Biochemist: The target is the chemotaxis protein CheW from Parasphingopyxis: MEQLYLVAEAGGARFAMPAGAIGSVVPASDVVPVPRAAFMVAGVAALRSNVVTVIDTMAAIDGRPASVSEGQSLIVVNVDGFLYGLAVDEVHDVCECPELPEKLEGAFEPGWHRISTGVIEMEGRSVVVINPAALVVLPESKAA

The starting minibinder is: NPGTVSPKVLREFINFLNFVRDTSKALKKKGVSEEEVFRVFKFAAKIIYFNEPLSLKYLDELLRFVIAQ

Co-folded model of the target and the binder:
């Protein structure tokens, strides 16, 4: 019943994800851009016998176009039967936190509020917990 | 008009199908099945075109055709 988190870093920001959502961590390789994909989508890649959709994690948070480098760390998650590779700058350790996340408060950028399930305390520091499912949900396009 | 597809959108959709054809070849060489390719690109098409009158009854057949090439 322990809450295990993978700690990662992107764009100078440290964050956590529930470890149970993570299938693997692999380097980005041969990512093919998809025409007209959402701005945070870097493209698709093969991972063994599966297709993985590559998401630039910080691009999704900051609202900017995806830019994912060859070899960049991908945190692979399964959301509703589709594999996503969440690109980050660094993957740290899996850490245990027995407390449930507390609500994210204060003046955080809207991107963090959209994807966060809360904040946990790790080694005396507050770390935002992100929900992988919220990160990869593609909102409906606004009507022209 | 809800039932009308602009020439620009149609051209972009054809370009997407060409992309699917070409990418499917590369993915299949890496061991990805046609069914897995179809599953992913059907989802992508649904997301990209969900507000367009491209809710074509033939979308599945078009995707399967270009994937099989």
């Amino acid at each position: 019943m322990e809450q295990l988190y993978l700690v990662a870093e992107a764009g100078g920001a440290r964050f956590a994800m529930p470890a149970g959502a993570i299938g693997s961590v692999v380097p980005a390789s041969d990512v093919v851009p998809v025409p007209r994909a959402a701005f945070m989508v870097a493209g698709v890649a093969a991972l063994r016998s599966n297709v993985v959709t590559v998401i630039d994690t910080m691009a999704a948070i900051d609202g900017r176009p995806a830019s994912v480098s060859e070899g960049q760390s991908l945190i692979v998650v399964n959301v509703d039967g589709f594999l996503y590779g969440l690109a980050v700058d660094e993957v740290h350790d899996v850490c245990e936190c027995p407390e449930l996340p507390e609500k994210l408060e204060g003046a955080f950028e809207p991107g963090w509020h959209r994807i966060s399930t809360g904040v946990i305390e790790m080694e005396g520091r507050s770390v935002v917990v992100i929900n992988p499912a919220a990160l990869v949900v593609l909102p409906e396009s606004k009507a022209a | 008009n809800p039932g009308t597809v602009s020439p620009k959108v149609l051209r972009e959709f054809i370009n997407f199908l060409n992309f699917v054809r070409d990418t499917s070849k590369a993915l299949k060489k890496k061991g990805v099945s046609e069914e897995e390719v179809f599953r992913v690109f059907k989802f992508a098409a649904k997301i990209i075109y969900f507000n367009e009158p491209l809710s074509l009854k033939y979308l599945d057949e078009l995707l399967r055709f270009v994937i099989a090439q």

Structural biologist: All structures and effects on binding here are a prediction model's presumably reasonable guesses, not measurements.

Biochemist: The first step is L27->F, in binder helix 1, where leucine rests on target A46 and V51. What happens?

Structural biologist: It is predicted to be strongly beneficial and becomes the reference, the design to beat. Phenylalanine keeps both contacts and adds target V32, V44 and A45, probably filling a nonpolar patch that leucine only partly covers.

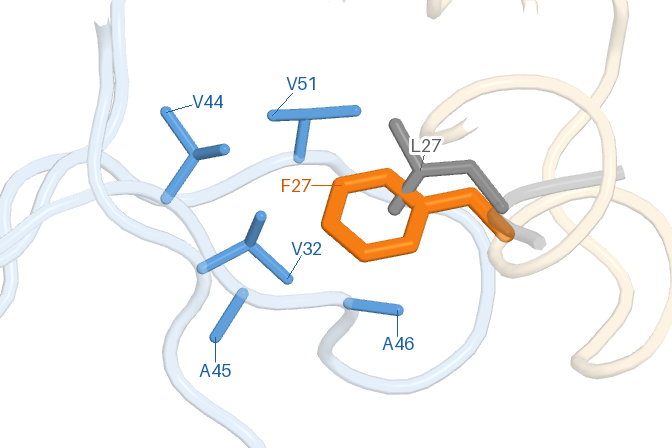
L27->F, with the old side chain gray, the new one orange, and target V32, V44, A45, A46 and V51 blue. Throughout, dashed lines are the polar contacts of just the one model drawn; a bond that most other predictions lack is treated as absent in the text.

Biochemist: What about F27->Y, on that same patch?

Structural biologist: The prediction is strongly deleterious, so F27 stays. No reliable binding arrangement emerges. Tyrosine only adds a hydroxyl, but burying it without a hydrogen-bond partner is likely costly.

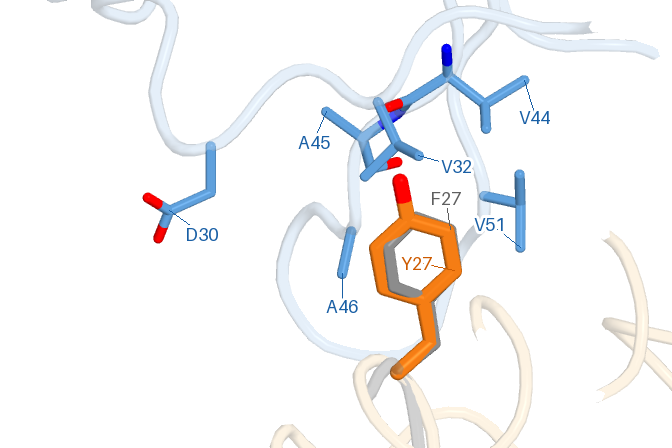
F27->Y laid onto the earlier pose, with target D30, V32, V44, A45, A46 and V51.

Biochemist: In helix 2, binder I48 lies against target R36. How does I48->M fare?

Structural biologist: It is predicted to be highly deleterious, and the binder's placement becomes uncertain. Methionine is also hydrophobic, so isoleucine's compact, branched shape may matter.

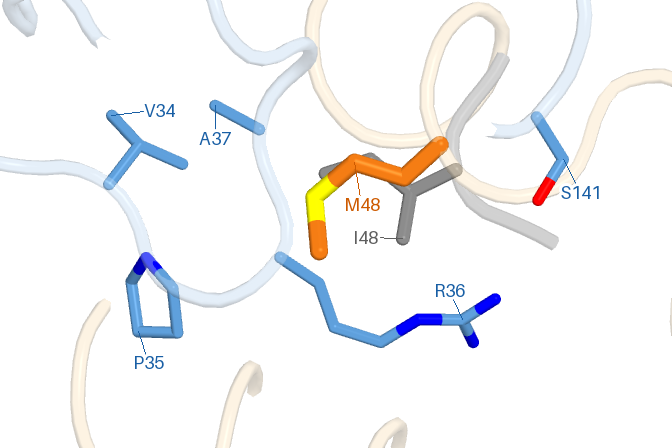
I48->M near target V34, P35, R36, A37 and S141.

Biochemist: Binder F16, in helix 1, just grazes target V34. What does F16->S do?

Structural biologist: A large deleterious effect is predicted. Serine makes no lasting target contact, and binder E52 loses its salt bridge to target R36. The ring may support local packing more than its light contact suggests.

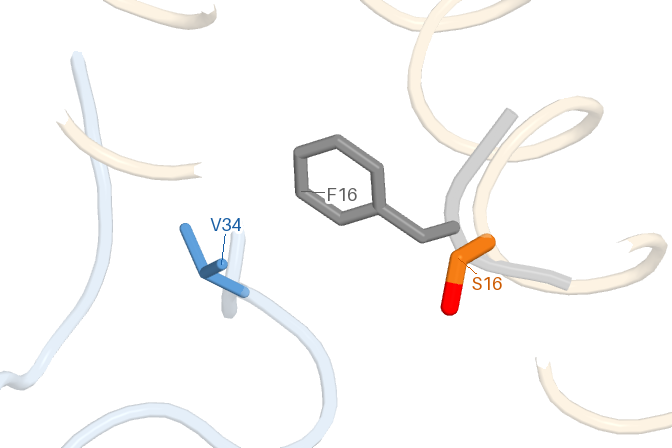
F16->S beside target V34.

Biochemist: Binder E36, in helix 2, touches target N50 and V51 and hydrogen-bonds to the latter's backbone. And E36->W?

Structural biologist: That is predicted to be severely deleterious, leaving no trustworthy model of the complex. Bulky tryptophan presumably cannot replace the carboxylate as a hydrogen-bond acceptor.

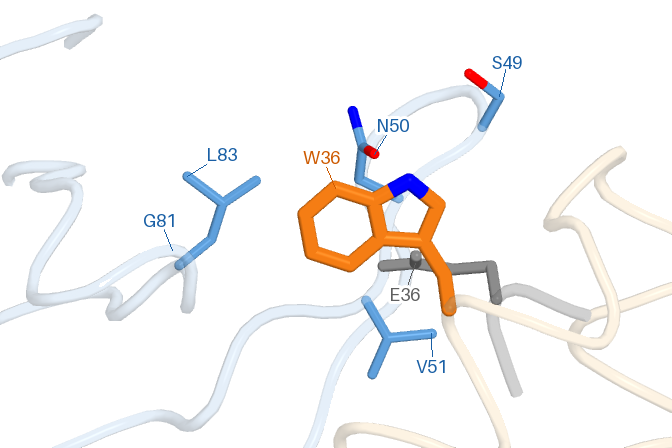
E36->W with target S49, N50, V51, G81 and L83.

Biochemist: What about Y58->F, in helix 3, where tyrosine has no consistent target contact?

Structural biologist: It is predicted to be neutral, so Y58 stays. Phenylalanine doesn't engage the target either. Binder E52 again loses its salt bridge, so that loss alone probably doesn't explain the F16->S result.

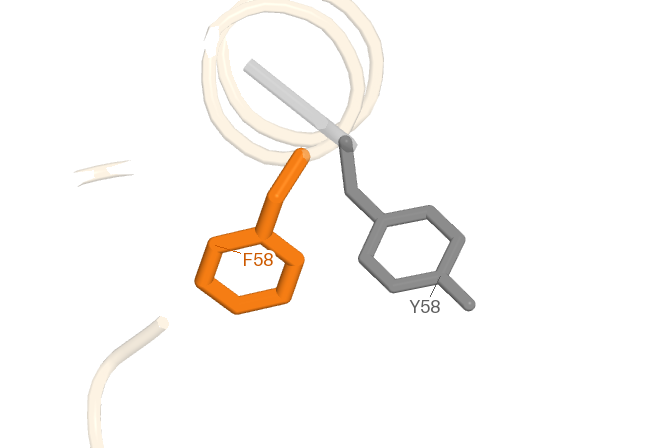
Y58->F, with no target residue close enough to draw.

Biochemist: Back at the binder ring that grazes target V34, how does F16->Y compare?

Structural biologist: This change is predicted to be beneficial and joins F27 in the reference. Tyrosine brushes target V34 and P35, while binder E52's salt bridge drops out. An aromatic ring seems to suit the position, though such faint contacts hardly explain the gain.

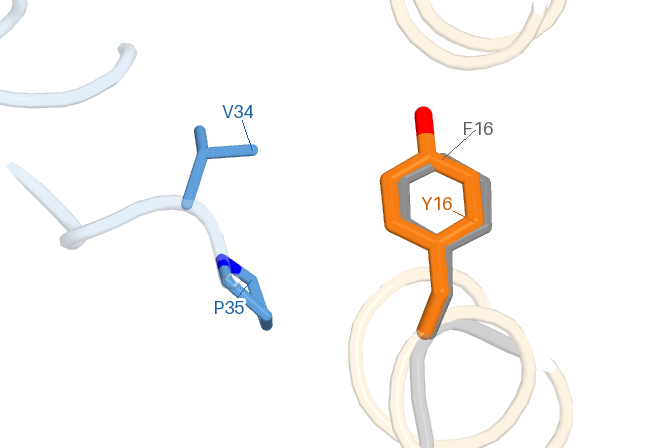
F16->Y beside target V34 and P35.

Biochemist: The binder's own V32, in a loop, leans on target S49. What follows from V32->N?

Structural biologist: A strongly deleterious prediction, with no dependable docking. Polar asparagine may disturb the packing that positions the loop between helices 1 and 2.

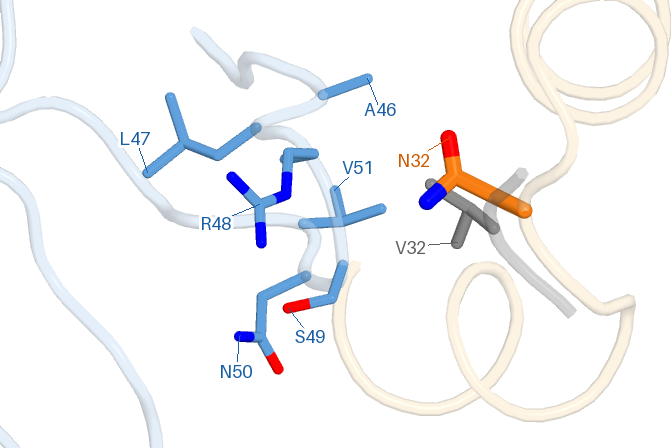
Binder V32->N near target A46 through V51.

Biochemist: Binder E36 now hydrogen-bonds to target N50 as well as the V51 backbone. What about E36->Y?

Structural biologist: It is predicted to be highly deleterious, and the binder cannot be placed reliably. Both aromatic replacements point to a likely need for glutamate's slimmer shape and hydrogen bonding.

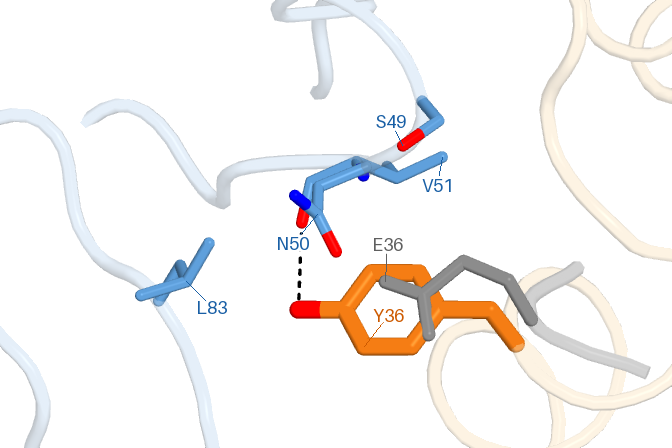
E36->Y with target S49, N50, V51 and L83.

Biochemist: Binder I48 now touches target R36 and A37. How does I48->E do?

Structural biologist: The change is predicted to be deleterious. Glutamate still lies against target R36, with a backbone hydrogen bond to it. Binder I47 and Y49 gain contacts with target L138 and R36, respectively, while binder E36 loses its packing against target V51. A nearby opposite charge apparently doesn't make up for isoleucine's nonpolar fit.

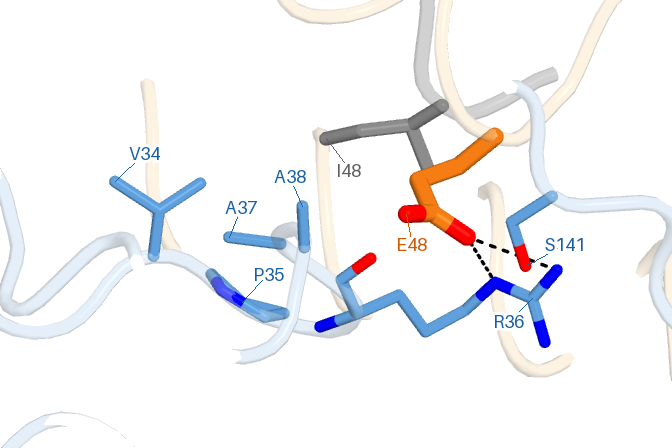
I48->E near target V34 through A38 and S141.

Biochemist: In helix 1, binder F19 covers target V32, V34 and P35. And F19->Y?

Structural biologist: The predicted effect is strongly deleterious. Tyrosine keeps those contacts and adds target P33, though binder E36 stops packing against target V51. As at binder position 27, a hydroxyl probably sits badly on a nonpolar surface.

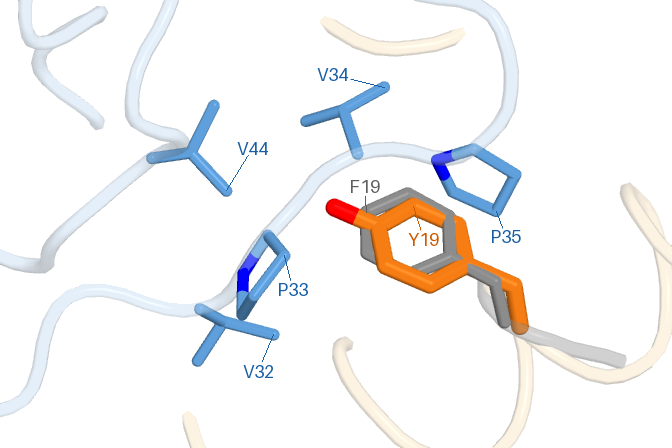
F19->Y with target V32, P33, V34, P35 and V44.

Biochemist: Binder F43, in helix 2, meets target F82. What does F43->K do?

Structural biologist: It comes out neutral in the prediction, so F43 stays. Lysine still meets target F82 and hydrogen-bonds to target Y84, while binder V40 also reaches that phenylalanine. These contacts may offset losing the ring.

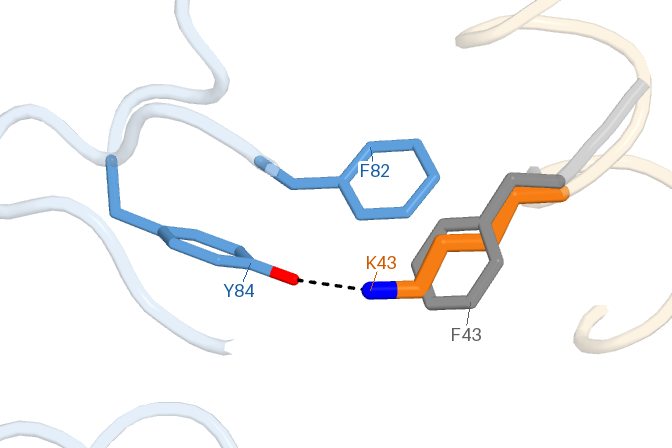
F43->K beside target F82 and Y84.

Biochemist: What about I48->D, replacing the isoleucine on target R36 and A37?

Structural biologist: It is predicted to be deleterious. Aspartate only skims target A38 and L138. Since uncharged methionine fares worse than either acid, losing isoleucine's shape is a likelier common cause than charge.

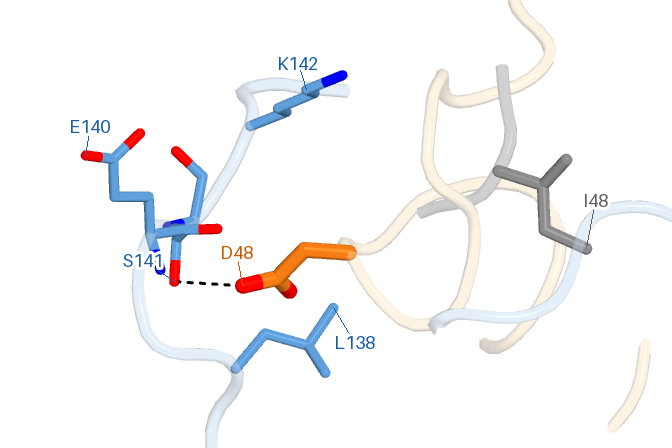
I48->D, with the old binder laid onto the new pose, near target L138, E140, S141 and K142.

Biochemist: Binder K30, in helix 1, forms a salt bridge with target D30 and touches target A46. How about K30->G?

Structural biologist: A deleterious effect is predicted. Glycine loses both interactions and merely brushes target R48, and binder E36 loses its packing against target V51. The missing side chain probably explains this, though glycine may also loosen the helix.

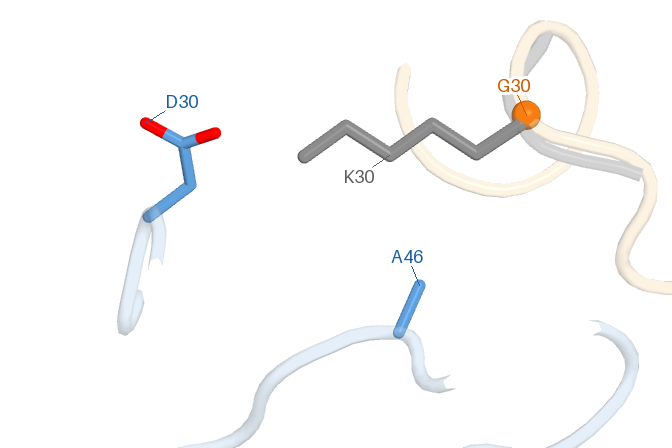
K30->G with target D30 and A46.

Biochemist: Binder A44, in helix 2, has no persistent target contact. What comes of A44->L?

Structural biologist: It is predicted to be beneficial and enters the reference. Leucine lightly touches target V44, T53 and L138. Binder Y16, F19 and T23 gain packing against target V34, V44 and V32, respectively, while binder E12 loses packing against target R36. Leucine may fill a gap and help seat helix 1.

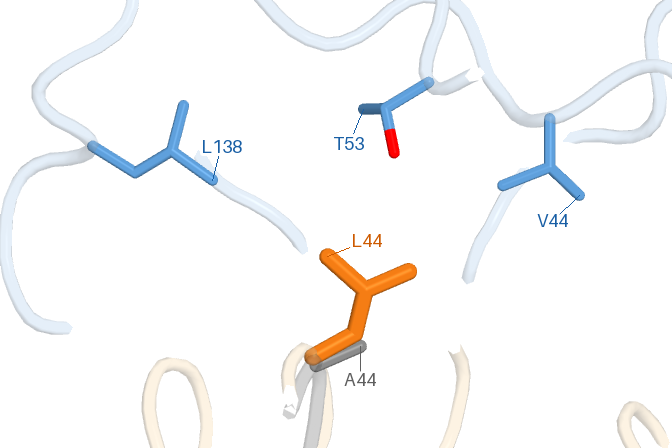
Binder A44->L near target V44, T53 and L138.

Biochemist: One helical turn away, binder V40 rests on target V51. And V40->F?

Structural biologist: That is predicted to be strongly deleterious. The ring reaches target V44, V51 and V52, and binder E12 and L44 gain packing against target R36 and V34. But binder Y16 and F19 lose the packing they just acquired, suggesting that the bulk pushes helix 1 out of place.

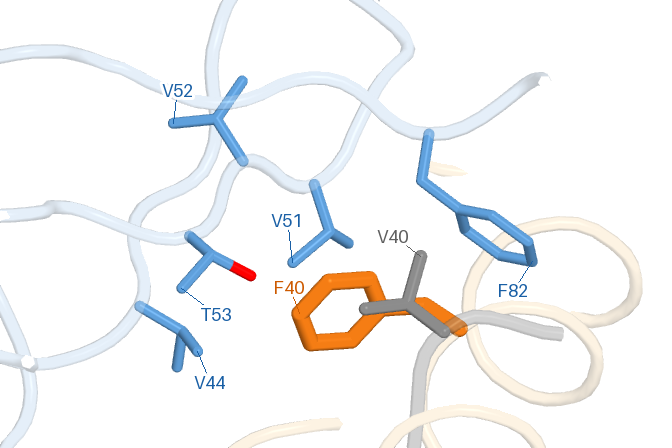
V40->F with target V44, V51, V52, T53 and F82.

Biochemist: With L44 in place, binder F43 still meets target F82. How does F43->K fare here?

Structural biologist: Again the prediction is neutral, and the reference stands. Lysine lies along target F82 and hydrogen-bonds to target Y84, apparently an even trade.

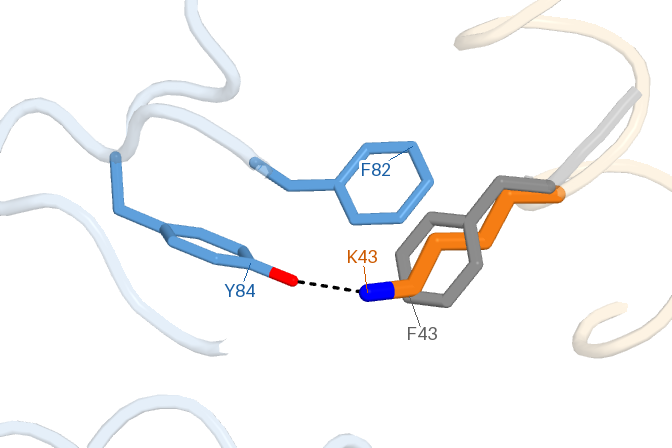
F43->K with target F82 and Y84.

Biochemist: Which design ranks highest overall?

Structural biologist: The one carrying L27->F, F16->Y and A44->L, which together are predicted to be strongly beneficial over the start, with a confidently modelled interface: NPGTVSPKVLREFINYLNFVRDTSKAFKKKGVSEEEVFRVFKFLAKIIYFNEPLSLKYLDELLRFVIAQ

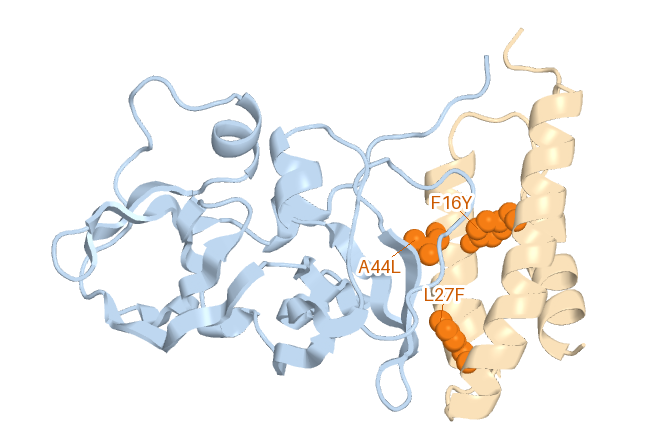
The final complex, with the target pale blue, the binder pale orange and side chains that differ from the start as orange spheres.

Biochemist: So what does this target want from a binder?

Structural biologist: The predictions favor phenylalanines at binder positions 19 and 27, together covering the nonpolar surface of target V32, V34, P35, V44, A45, A46 and V51. Around them, the binder does best with tyrosine at 16, leucine at 44, compact valines at 32 and 40, and isoleucine at 48 against target R36 and A37.

They also favor two polar anchors: binder E36, hydrogen-bonding to target N50 and the V51 backbone, and binder K30, paired with target D30. Binder position 43 accepts phenylalanine or lysine, and 58 tyrosine or phenylalanine.

In the binder, the predictions argue against ring hydroxyls at 19 and 27, aromatic bulk at 36 and 40, serine at 16, glycine at 30, asparagine at 32, and methionine or an acid at 48.